The starting design was a nanobody (VHH) modeled against a GIY-YIG domain-containing protein from the Bacteroidota/Chlorobiota group, lying across a target strand and a neighboring helix. All structures were computed rather than measured, so every binding effect is a prediction.

Target sequence: MNTKKENRNAYGLMKFRKGVFQLRNKKSGKLYLQMSEDLEQAFNSDKFKLRTGLHPNKELQNDWAKSGSDNFEFSILDELKAEESSSGIKIKSELKEFLELHRNELIKKVFTLY

Starting nanobody: EVQLLESGGGLVQAGDSLRLSCAASGRTSSIYAMGWFRQAPGKEREFVAAIVWLSGNTYYADSVKGRFTISRDNAKNTVYLQMNSLKPEDTAIYYCAAGDELNVAYLRDEDFYAYWGQGTQVTVSS

Here is the predicted structure of the unmutated complex.
């Protein structure tokens, strides 16, 4: 088991996994999709917003408040394998396109999205 | 339902190459990912390679990295496994699998895959 100091040091040297994550409403099957430059931390960031009532997606926020966190499941939908030399601006642009690609595909597959 | 049909297996010599194919039919629009697993005599079935259908991202077992390449042909609903520099320890029944669960973390787990082919024998002689 690593110490907190060792975990912070390893974390600071790691390349962050980038891509699209999802939150699935287990009752309805409805999916919230979002891009992240750090998939390892993506759920914690959105979970914090949902717990504090500050999530920008109102419908997701309402459903979370009604049914609670146990009704939602986090998963990584797909990873963006960007070139290491890519700029931060280019990476954000690629993530937006990657997110739209997956949103459009799920709509074609008749999923309902937040 | 999805049906999977493997082809391309056979007997080859060490160092040779072989290409496996797996054609998917039926409700193929539900496929999120496809993969290859293999089972040698007396051993548990193990992950070989997977491809996420939409993005084309690929994943490999360490034992085959650099030698095997998984690819897809969207028009034919087919995945391929190009196996180069074959070794006797690659001898196994190779199974094609397809999954409809939207979760990259489980692509190496055989329980992720709902649909399986019948398998194709690959034998590599020394």
């Amino acid at each position: 088991m690593n110490t907190k100091k060792e975990n912070r040091n390893a974390y600071g040297l790691m390349k962050f996994r980038k891509g699209v994550f999802q939150l699935r409403n287990k009752k309805s099957g409805k999916l919230y999709l979002q891009m992240s430059e750090d998939l390892e931390q993506a759920f914690n960031s959105d979970k914090f917003k949902l717990r504090t009532g500050l999530h920008p997606n109102k419908e997701l926020q309402n459903d979370w408040a009604k049914s609670g966190s146990d009704n939602f499941e986090f998963s990584i939908l797909d990873e963006l394998k960007a070139e290491e030399s890519s700029s931060g601006i280019k990476i954000k642009s690629e993530l937006k396109e990657f997110l739209e690609l997956h949103r459009n595909e799920l709509i074609k597959k008749v999923f309902t999205l937040y | 339902e999805v049906q999977l049909l493997e082809s391309g297996g056979g007997l080859v010599q060490a160092g040779d190459s072989l290409r496996l194919s797996c054609a998917a039919s039926g409700r193929t629009s539900s496929i999120y990912a496809m993969g290859w697993f293999r089972q040698a005599p007396g051993k548990e079935r193990e992950f070989v390679a997977a491809i996420v259908w939409l993005s084309g991202n690929t994943y490999y077992a360490d034992s085959v990295k650099g030698r095997f390449t998984i690819s897809r042909d969207n028009a034919k609903n087919t995945v391929y496994l190009q196996m180069n520099s074959l070794k006797p320890e690659d001898t196994a029944i190779y199974y094609c699998a397809a999954g409809d669960e939207l979760n990259v973390a489980y692509l190496r787990d055989e329980d992720f895959y709902a649909y399986w082919g019948q398998g194709t024998q690959v034998t590599v002689s020394s």

Residues are numbered sequentially along each chain, without an antibody numbering scheme. In CDR1, Tyr32 hydrogen-bonded to the backbone of target Leu77. In CDR2, Leu54 rested on the target helix, while Ser55, Asn57 and Tyr59 bonded to target Asp78 or Glu79. In CDR3, Leu102 lay against target Leu77 and Phe111, and Val104 paired its backbone with target Ile76. Each design was compared with its parent, the best design up to that point.

Incorporating Asn57Met/Val104Tyr was predicted to reduce affinity sharply. No reliable binding pose emerged. Methionine cannot reproduce the asparagine's hydrogen bonds to target Asp78 and Glu79, and tyrosine may have crowded the strand pairing, but the effects could not be separated.

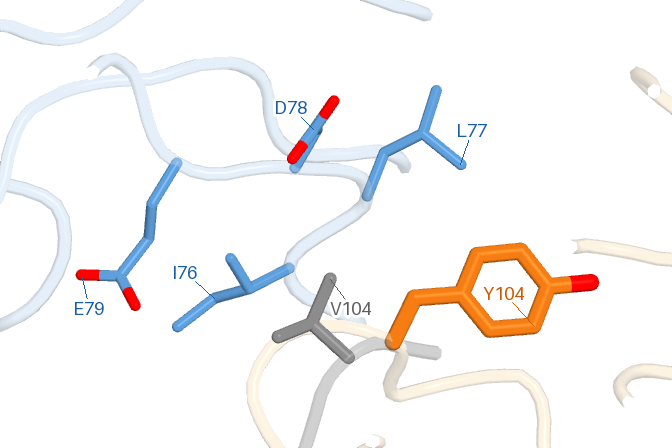
Val104Tyr near target Ile76, Leu77, Asp78 and Glu79, with the old side chain gray, the new one orange and target residues blue. These views use one predicted model apiece and draw its polar contacts as dashes; the text goes by what most predictions agree on, which may be fewer bonds.

The Leu54Val/Ser55Asn variant was expected to bind far less avidly than the parent. Its placement was uncertain. Valine may have been too short to reach target Leu101, His102 and Glu105, or asparagine too large for the serine's site between target Asp78 and Phe98.

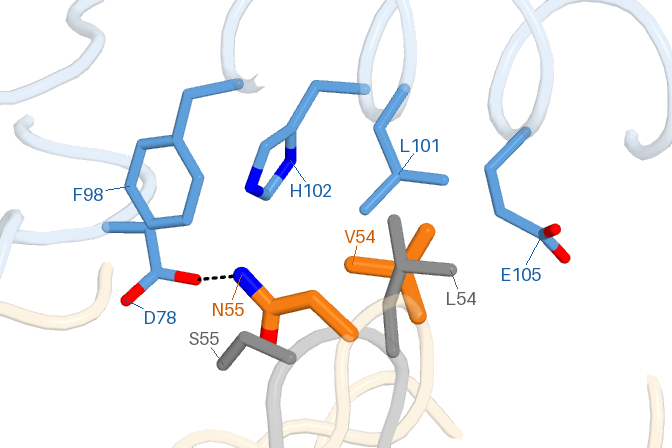
Leu54Val/Ser55Asn near target Asp78, Phe98, Leu101, His102 and Glu105.

With Val52Lys/Leu102Glu introduced, predicted affinity fell steeply. The model found no dependable arrangement. Val52 had only grazed target Asp78, whereas Leu102 had covered nonpolar Leu77 and Phe111, a plausibly costly place for a charge.

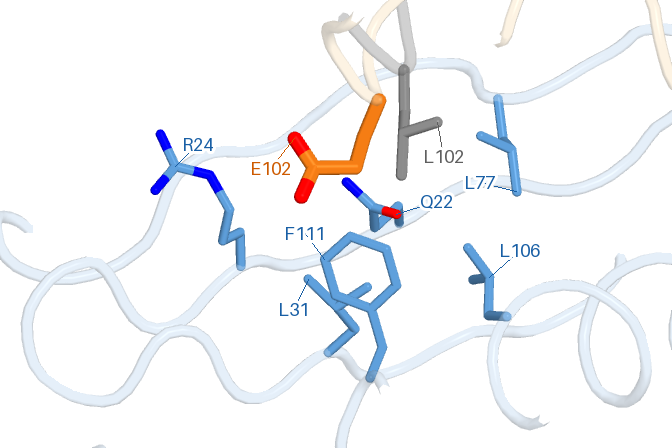
Leu102Glu near target Gln22, Leu77 and Phe111.

Against the target, the Tyr32Arg/Asn57Ser/Thr58Lys form was predicted to perform on a par with the parent. Arg32 lost the bond to target Leu77, and Ser57 retained only the one to Asp78. New bonds, from the Lys58 backbone to target Lys81 and from nanobody Asn103 to the Ile76 backbone, may have compensated. The parent was retained.

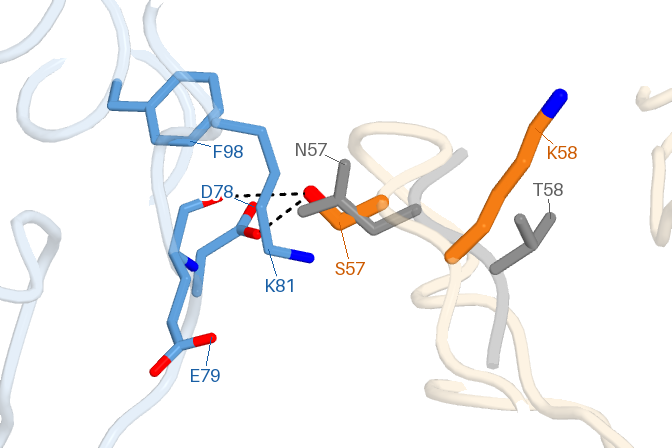
Asn57Ser/Thr58Lys near target Asp78, Glu79 and Lys81.

Incorporating Tyr32Phe/Leu102Val was expected to reduce affinity. Without a hydroxyl, Phe32 could not bond to the backbone of target Leu77. Val102 still touched Leu77 but lost Phe111 and the backbone bond to Gln22. Either mutation could have been responsible.

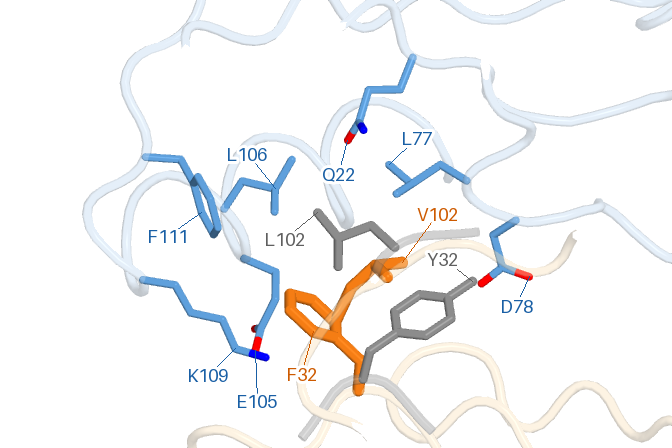
Tyr32Phe/Leu102Val near target Gln22, Leu77, Lys109 and Phe111.

The Leu102Thr variant was predicted to bind less avidly than the parent. Threonine hydrogen-bonded to target Gln22 and touched Leu77 but no longer reached Phe111. Nanobody Tyr59 also lost its bond to target Glu79, so the cost may not have been purely local.

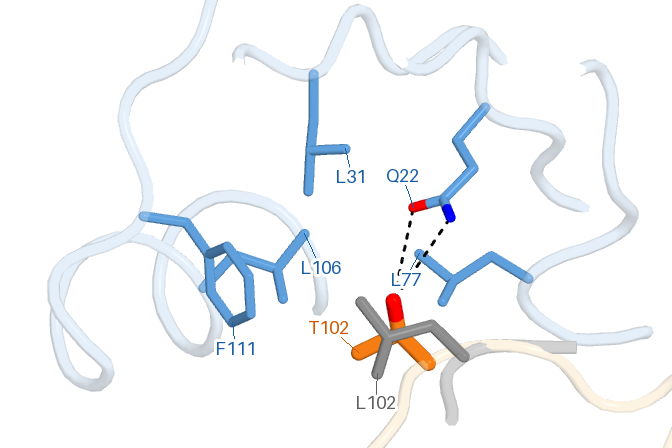
Leu102Thr near target Gln22, Leu77 and Phe111.

With Tyr59Asn introduced, predicted affinity fell. The tyrosine had bonded to target Glu79 and leaned against Lys81, whereas asparagine made no lasting contact. This CDR2 position apparently needed the longer reach of the ring and its hydroxyl.

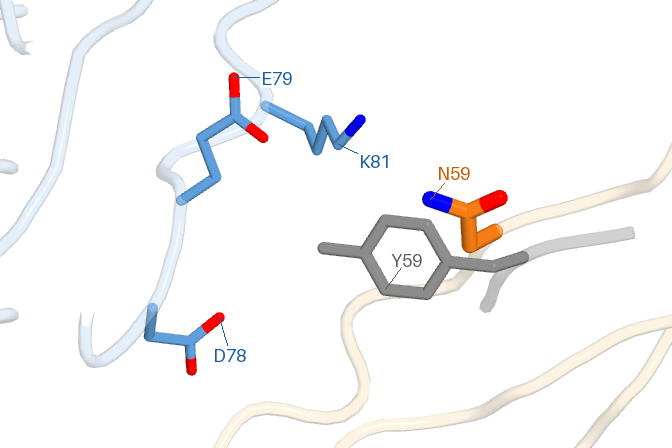
Tyr59Asn near target Glu79 and Lys81.

The Val52Ile/Leu102Ser form was predicted to outperform the parent. The larger Ile52 settled against target Asp78, which valine had scarcely reached. Ser102 kept the backbone bond to target Gln22 but gave up Leu77 and Phe111. Better filling at position 52 may have outweighed that loss, although neither mutation was tested alone. This design became the parent.

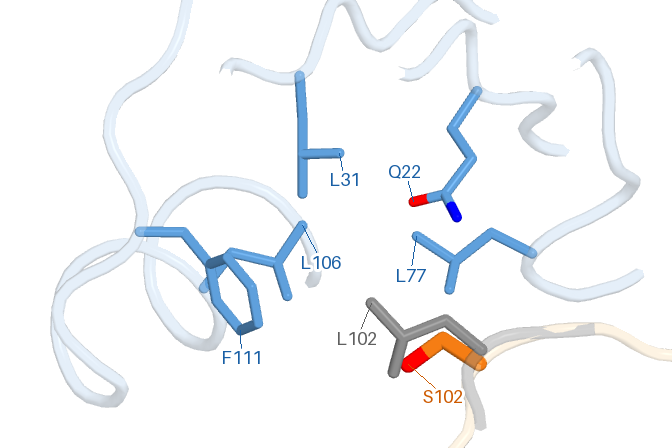
Leu102Ser near target Gln22, Leu77 and Phe111.

Incorporating Ser55Arg/Asn57Leu was predicted to reduce affinity greatly. Arg55 formed salt bridges with target Asp78 and Glu84, but Leu57 exchanged hydrogen bonds for packing on Glu79 and Lys81. Nanobody Ile52 and Ser102 also lost contacts, suggesting that the added bulk disturbed the fit.

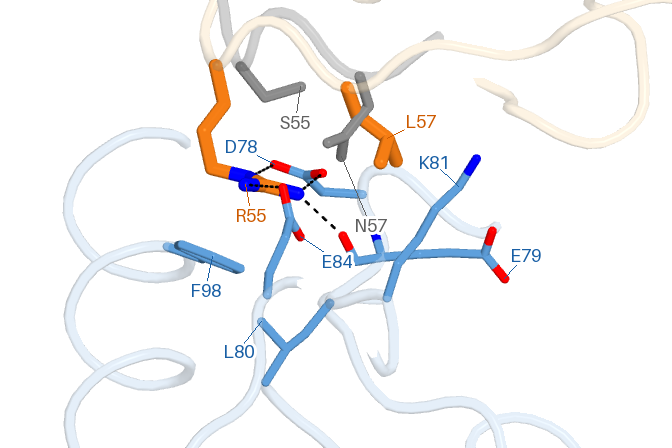
Ser55Arg/Asn57Leu near target Asp78, Glu79, Lys81 and Glu84.

The Leu54Glu/Ser55Asp variant was expected to bind far more weakly than the parent. No credible pose was obtained. The mutations put negative charges where the parent had contacted target Glu105 and Asp78, making repulsion a reasonable explanation.

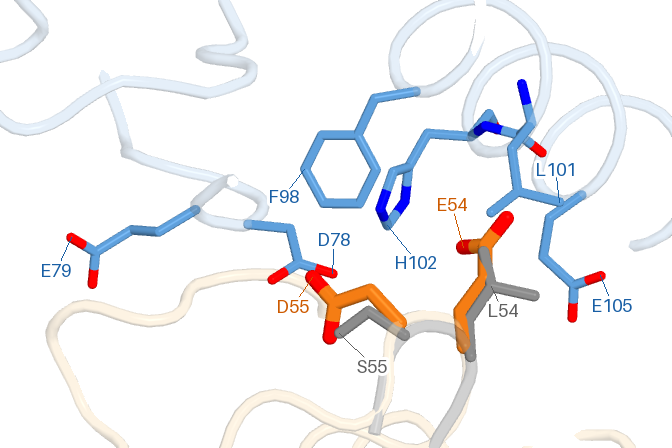
Leu54Glu/Ser55Asp overlaid on the parent's pose, near target Asp78, Phe98, His102 and Glu105.

With Val104Ala introduced, modeled affinity fell. Alanine preserved the backbone pairing with target Ile76 but lost contact with Asp78, and the bonds from nanobody Tyr59 and Ser102 disappeared. Valine's branched, strand-favoring side chain may have steadied the interface.

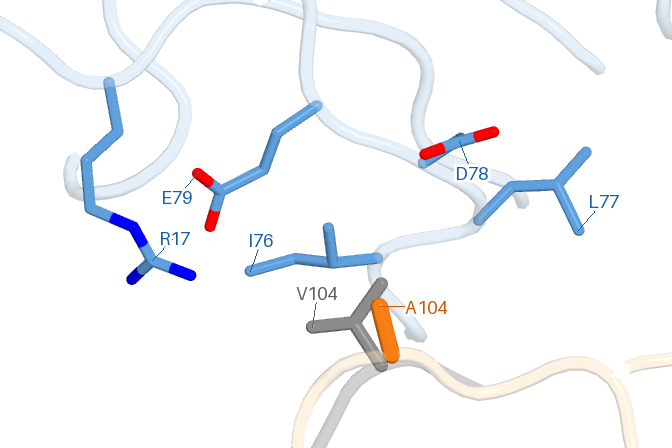
Val104Ala near target Ile76 and Asp78.

Against the target, the Ala105Asp form was predicted to perform better than the parent. Alanine had made no persistent contact in CDR3, whereas aspartate formed a salt bridge with target Arg17. This charge pairing probably explained the gain, even though nanobody Ser102 lost its bond to target Gln22. The mutation was carried forward.

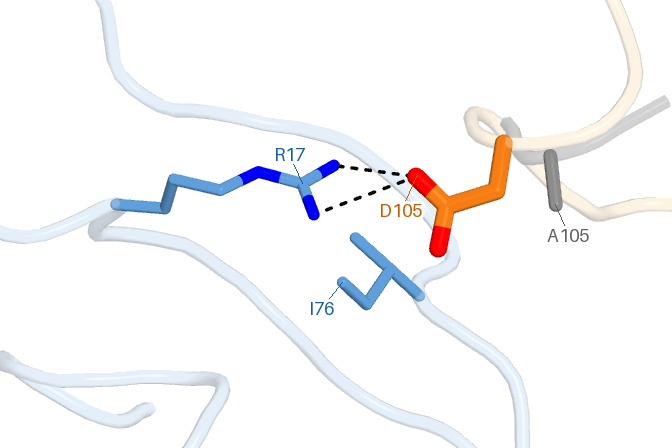
Ala105Asp near target Arg17 and Ile76.

Incorporating Asn103Asp was predicted to leave affinity essentially unaltered. Both side chains lay against target Ser75, and the added charge found no partner. The mutation was not adopted here.

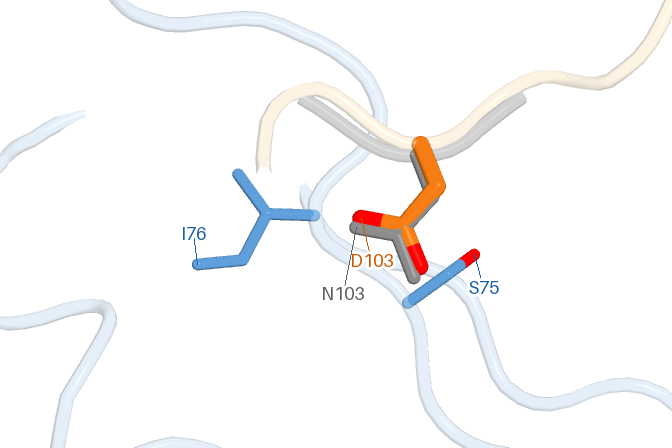
Asn103Asp near target Ser75 and Ile76.

The Ser29Asp/Ser30Tyr variant was expected to bind about as well as the parent. Both CDR1 serines had only brushed target Lys109. Asp29 gained a backbone bond to it, while Tyr30 stayed marginal, suggesting that these peripheral side chains mattered little. The parent was kept.

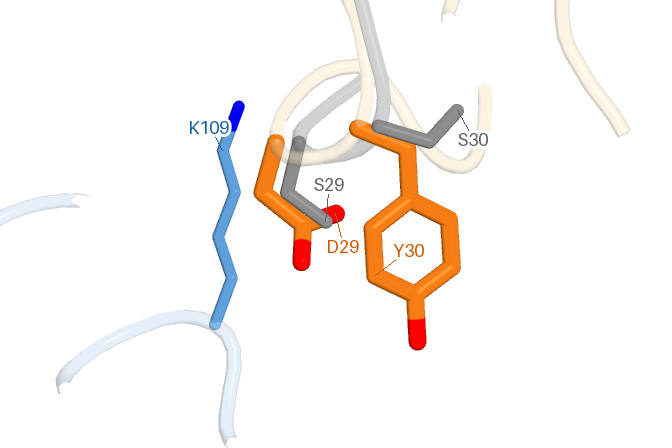
Ser29Asp/Ser30Tyr near target Lys109.

With Asn57Leu introduced alone, computed affinity fell. Leucine rested on target Glu79 and Lys81 but could not bond to Asp78 or the Glu79 backbone. Nonpolar contact was apparently a poor substitute for hydrogen bonding on this charged surface.

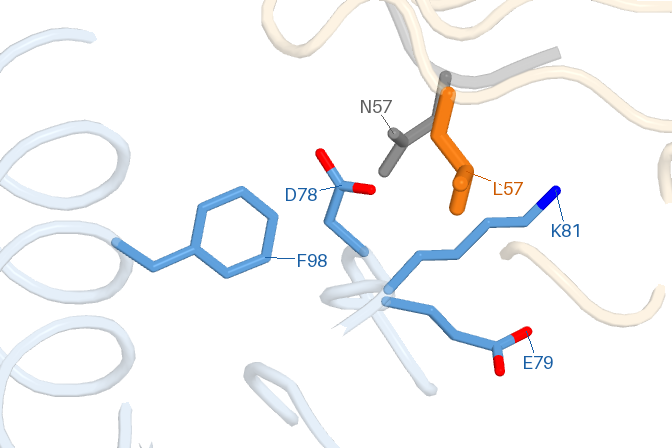
Asn57Leu near target Asp78, Glu79 and Lys81.

The Gly99Thr/Ser102Leu/Asn103Asp form was predicted to perform better than the parent. Restored Leu102 kept the serine's backbone bond to target Ser75, regained the one to Gln22, and packed against Gln22, Leu77 and Phe111. Asp103 stayed on Ser75, Thr99 made no stable target contact, and the backbone of nanobody Ile31 gained a bond to target Lys109. Leucine was a plausible contributor, though an indirect effect of Thr99 could not be excluded. This design became the parent.

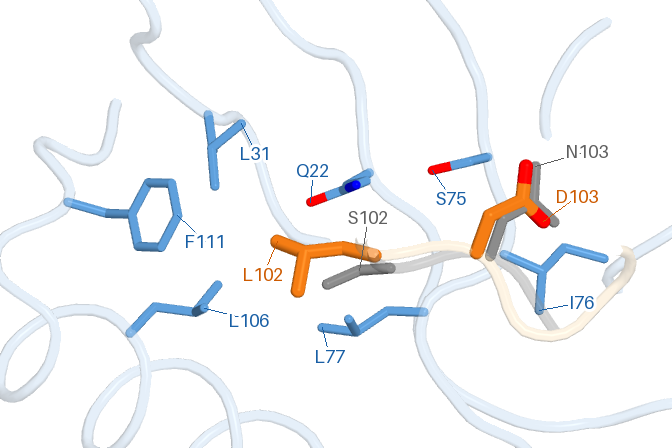
Ser102Leu/Asn103Asp near target Gln22, Ser75, Leu77 and Phe111.

Incorporating Ser29Gln/Leu54Arg was expected to reduce affinity substantially. Gln29 remained at the fringe of target Lys109, and Arg54 touched the same helix residues as leucine. The contacts did not explain the loss, although partly burying a charge may have been costly.

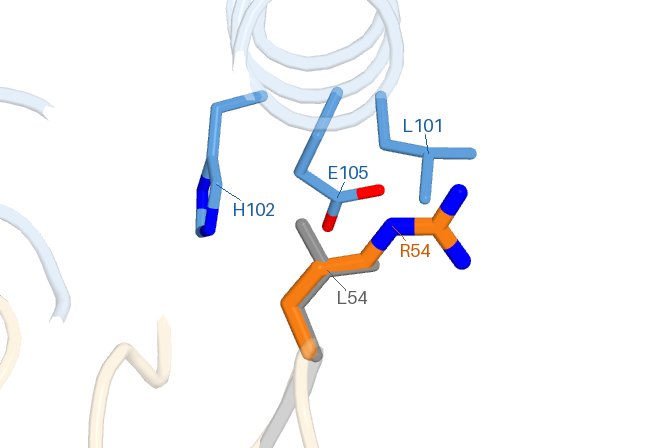
Leu54Arg near target Leu101, His102 and Glu105.

The Ile31Val/Leu54Lys variant was predicted to bind much less avidly than the parent. Val31 preserved the backbone bond to target Lys109. Lys54 formed a salt bridge with target Glu105 but lost His102 and approached the like-charged Lys108. This again suggested that the helix preferred an uncharged partner.

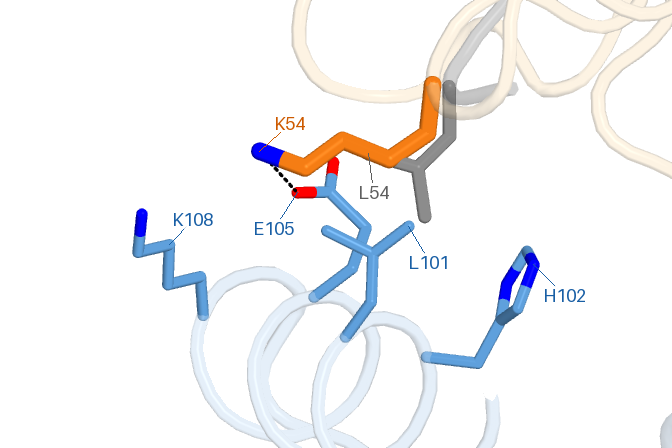
Leu54Lys near target Leu101, His102, Glu105 and Lys108.

With Tyr32Arg/Asn57Ser/Leu102Tyr introduced, predicted affinity fell sharply. Arg32 lost its hold on target Leu77, and Ser57 kept only Asp78. Tyr102 bonded to the Leu77 backbone but lost Gln22, Ser75 and Phe111. The first two mutations had been tolerated alongside Thr58Lys in an earlier parent, which implicated the bulky tyrosine without isolating it.

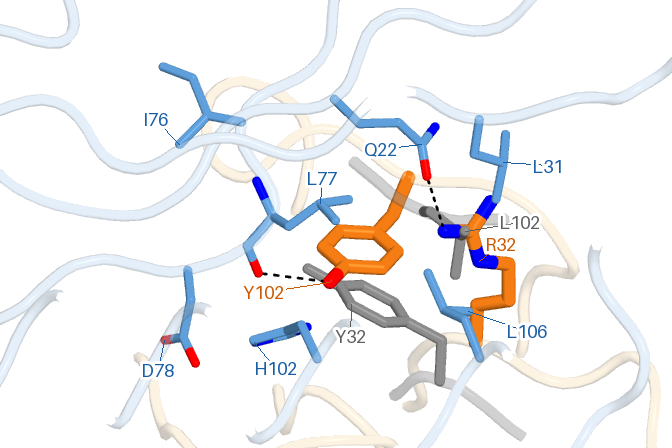
Tyr32Arg/Leu102Tyr near target Gln22, Leu77 and Leu106.

The best design overall carried Val52Ile/Gly99Thr/Asn103Asp/Ala105Asp, with Leu102 restored. It had a confidently modeled interface and was predicted to bind far better than the starting nanobody.

Final nanobody: EVQLLESGGGLVQAGDSLRLSCAASGRTSSIYAMGWFRQAPGKEREFVAAIIWLSGNTYYADSVKGRFTISRDNAKNTVYLQMNSLKPEDTAIYYCAATDELDVDYLRDEDFYAYWGQGTQVTVSS

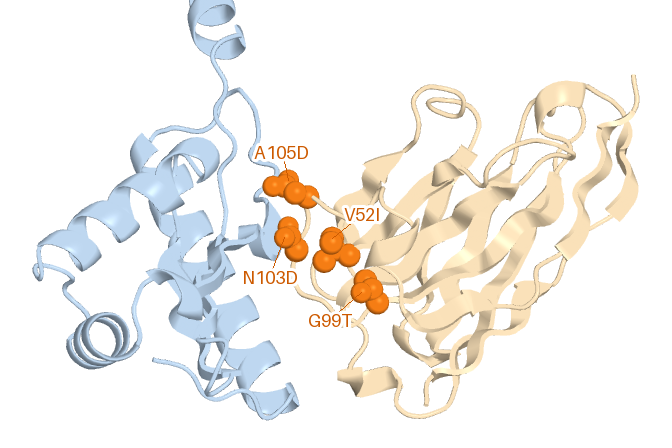
The whole final complex, with the target pale blue, the nanobody pale orange and side chains differing from the start as orange spheres.

Overall, the predictions favored a binder that follows the target from Ser75 to Glu79 with hydrogen bonds and places nonpolar side chains alongside. In CDR2, they favored Leu54 on the target helix, a small Ser55 and a polar Asn57 at target Asp78, and Tyr59 reaching Glu79, with Ile52 possibly improving the fit. In CDR3, they favored Val104 pairing with target Ile76, an acidic residue at position 105 facing Arg17, and leucine at position 102 over Leu77 and Phe111, although serine was accommodated alongside Ile52. In CDR1, Tyr32 bonded to the target strand but was replaceable in one combination, while positions 29 and 30 appeared tolerant.

The predictions disfavored shortening Tyr59 or Val104, putting leucine at position 57 and putting threonine at position 102. Designs with a charge at position 54 or 55, or with glutamate or tyrosine at position 102, also fared poorly, though always alongside other mutations. A new salt bridge accompanied a predicted gain where it added a contact at an unused position, but not where it replaced a residue that already fitted.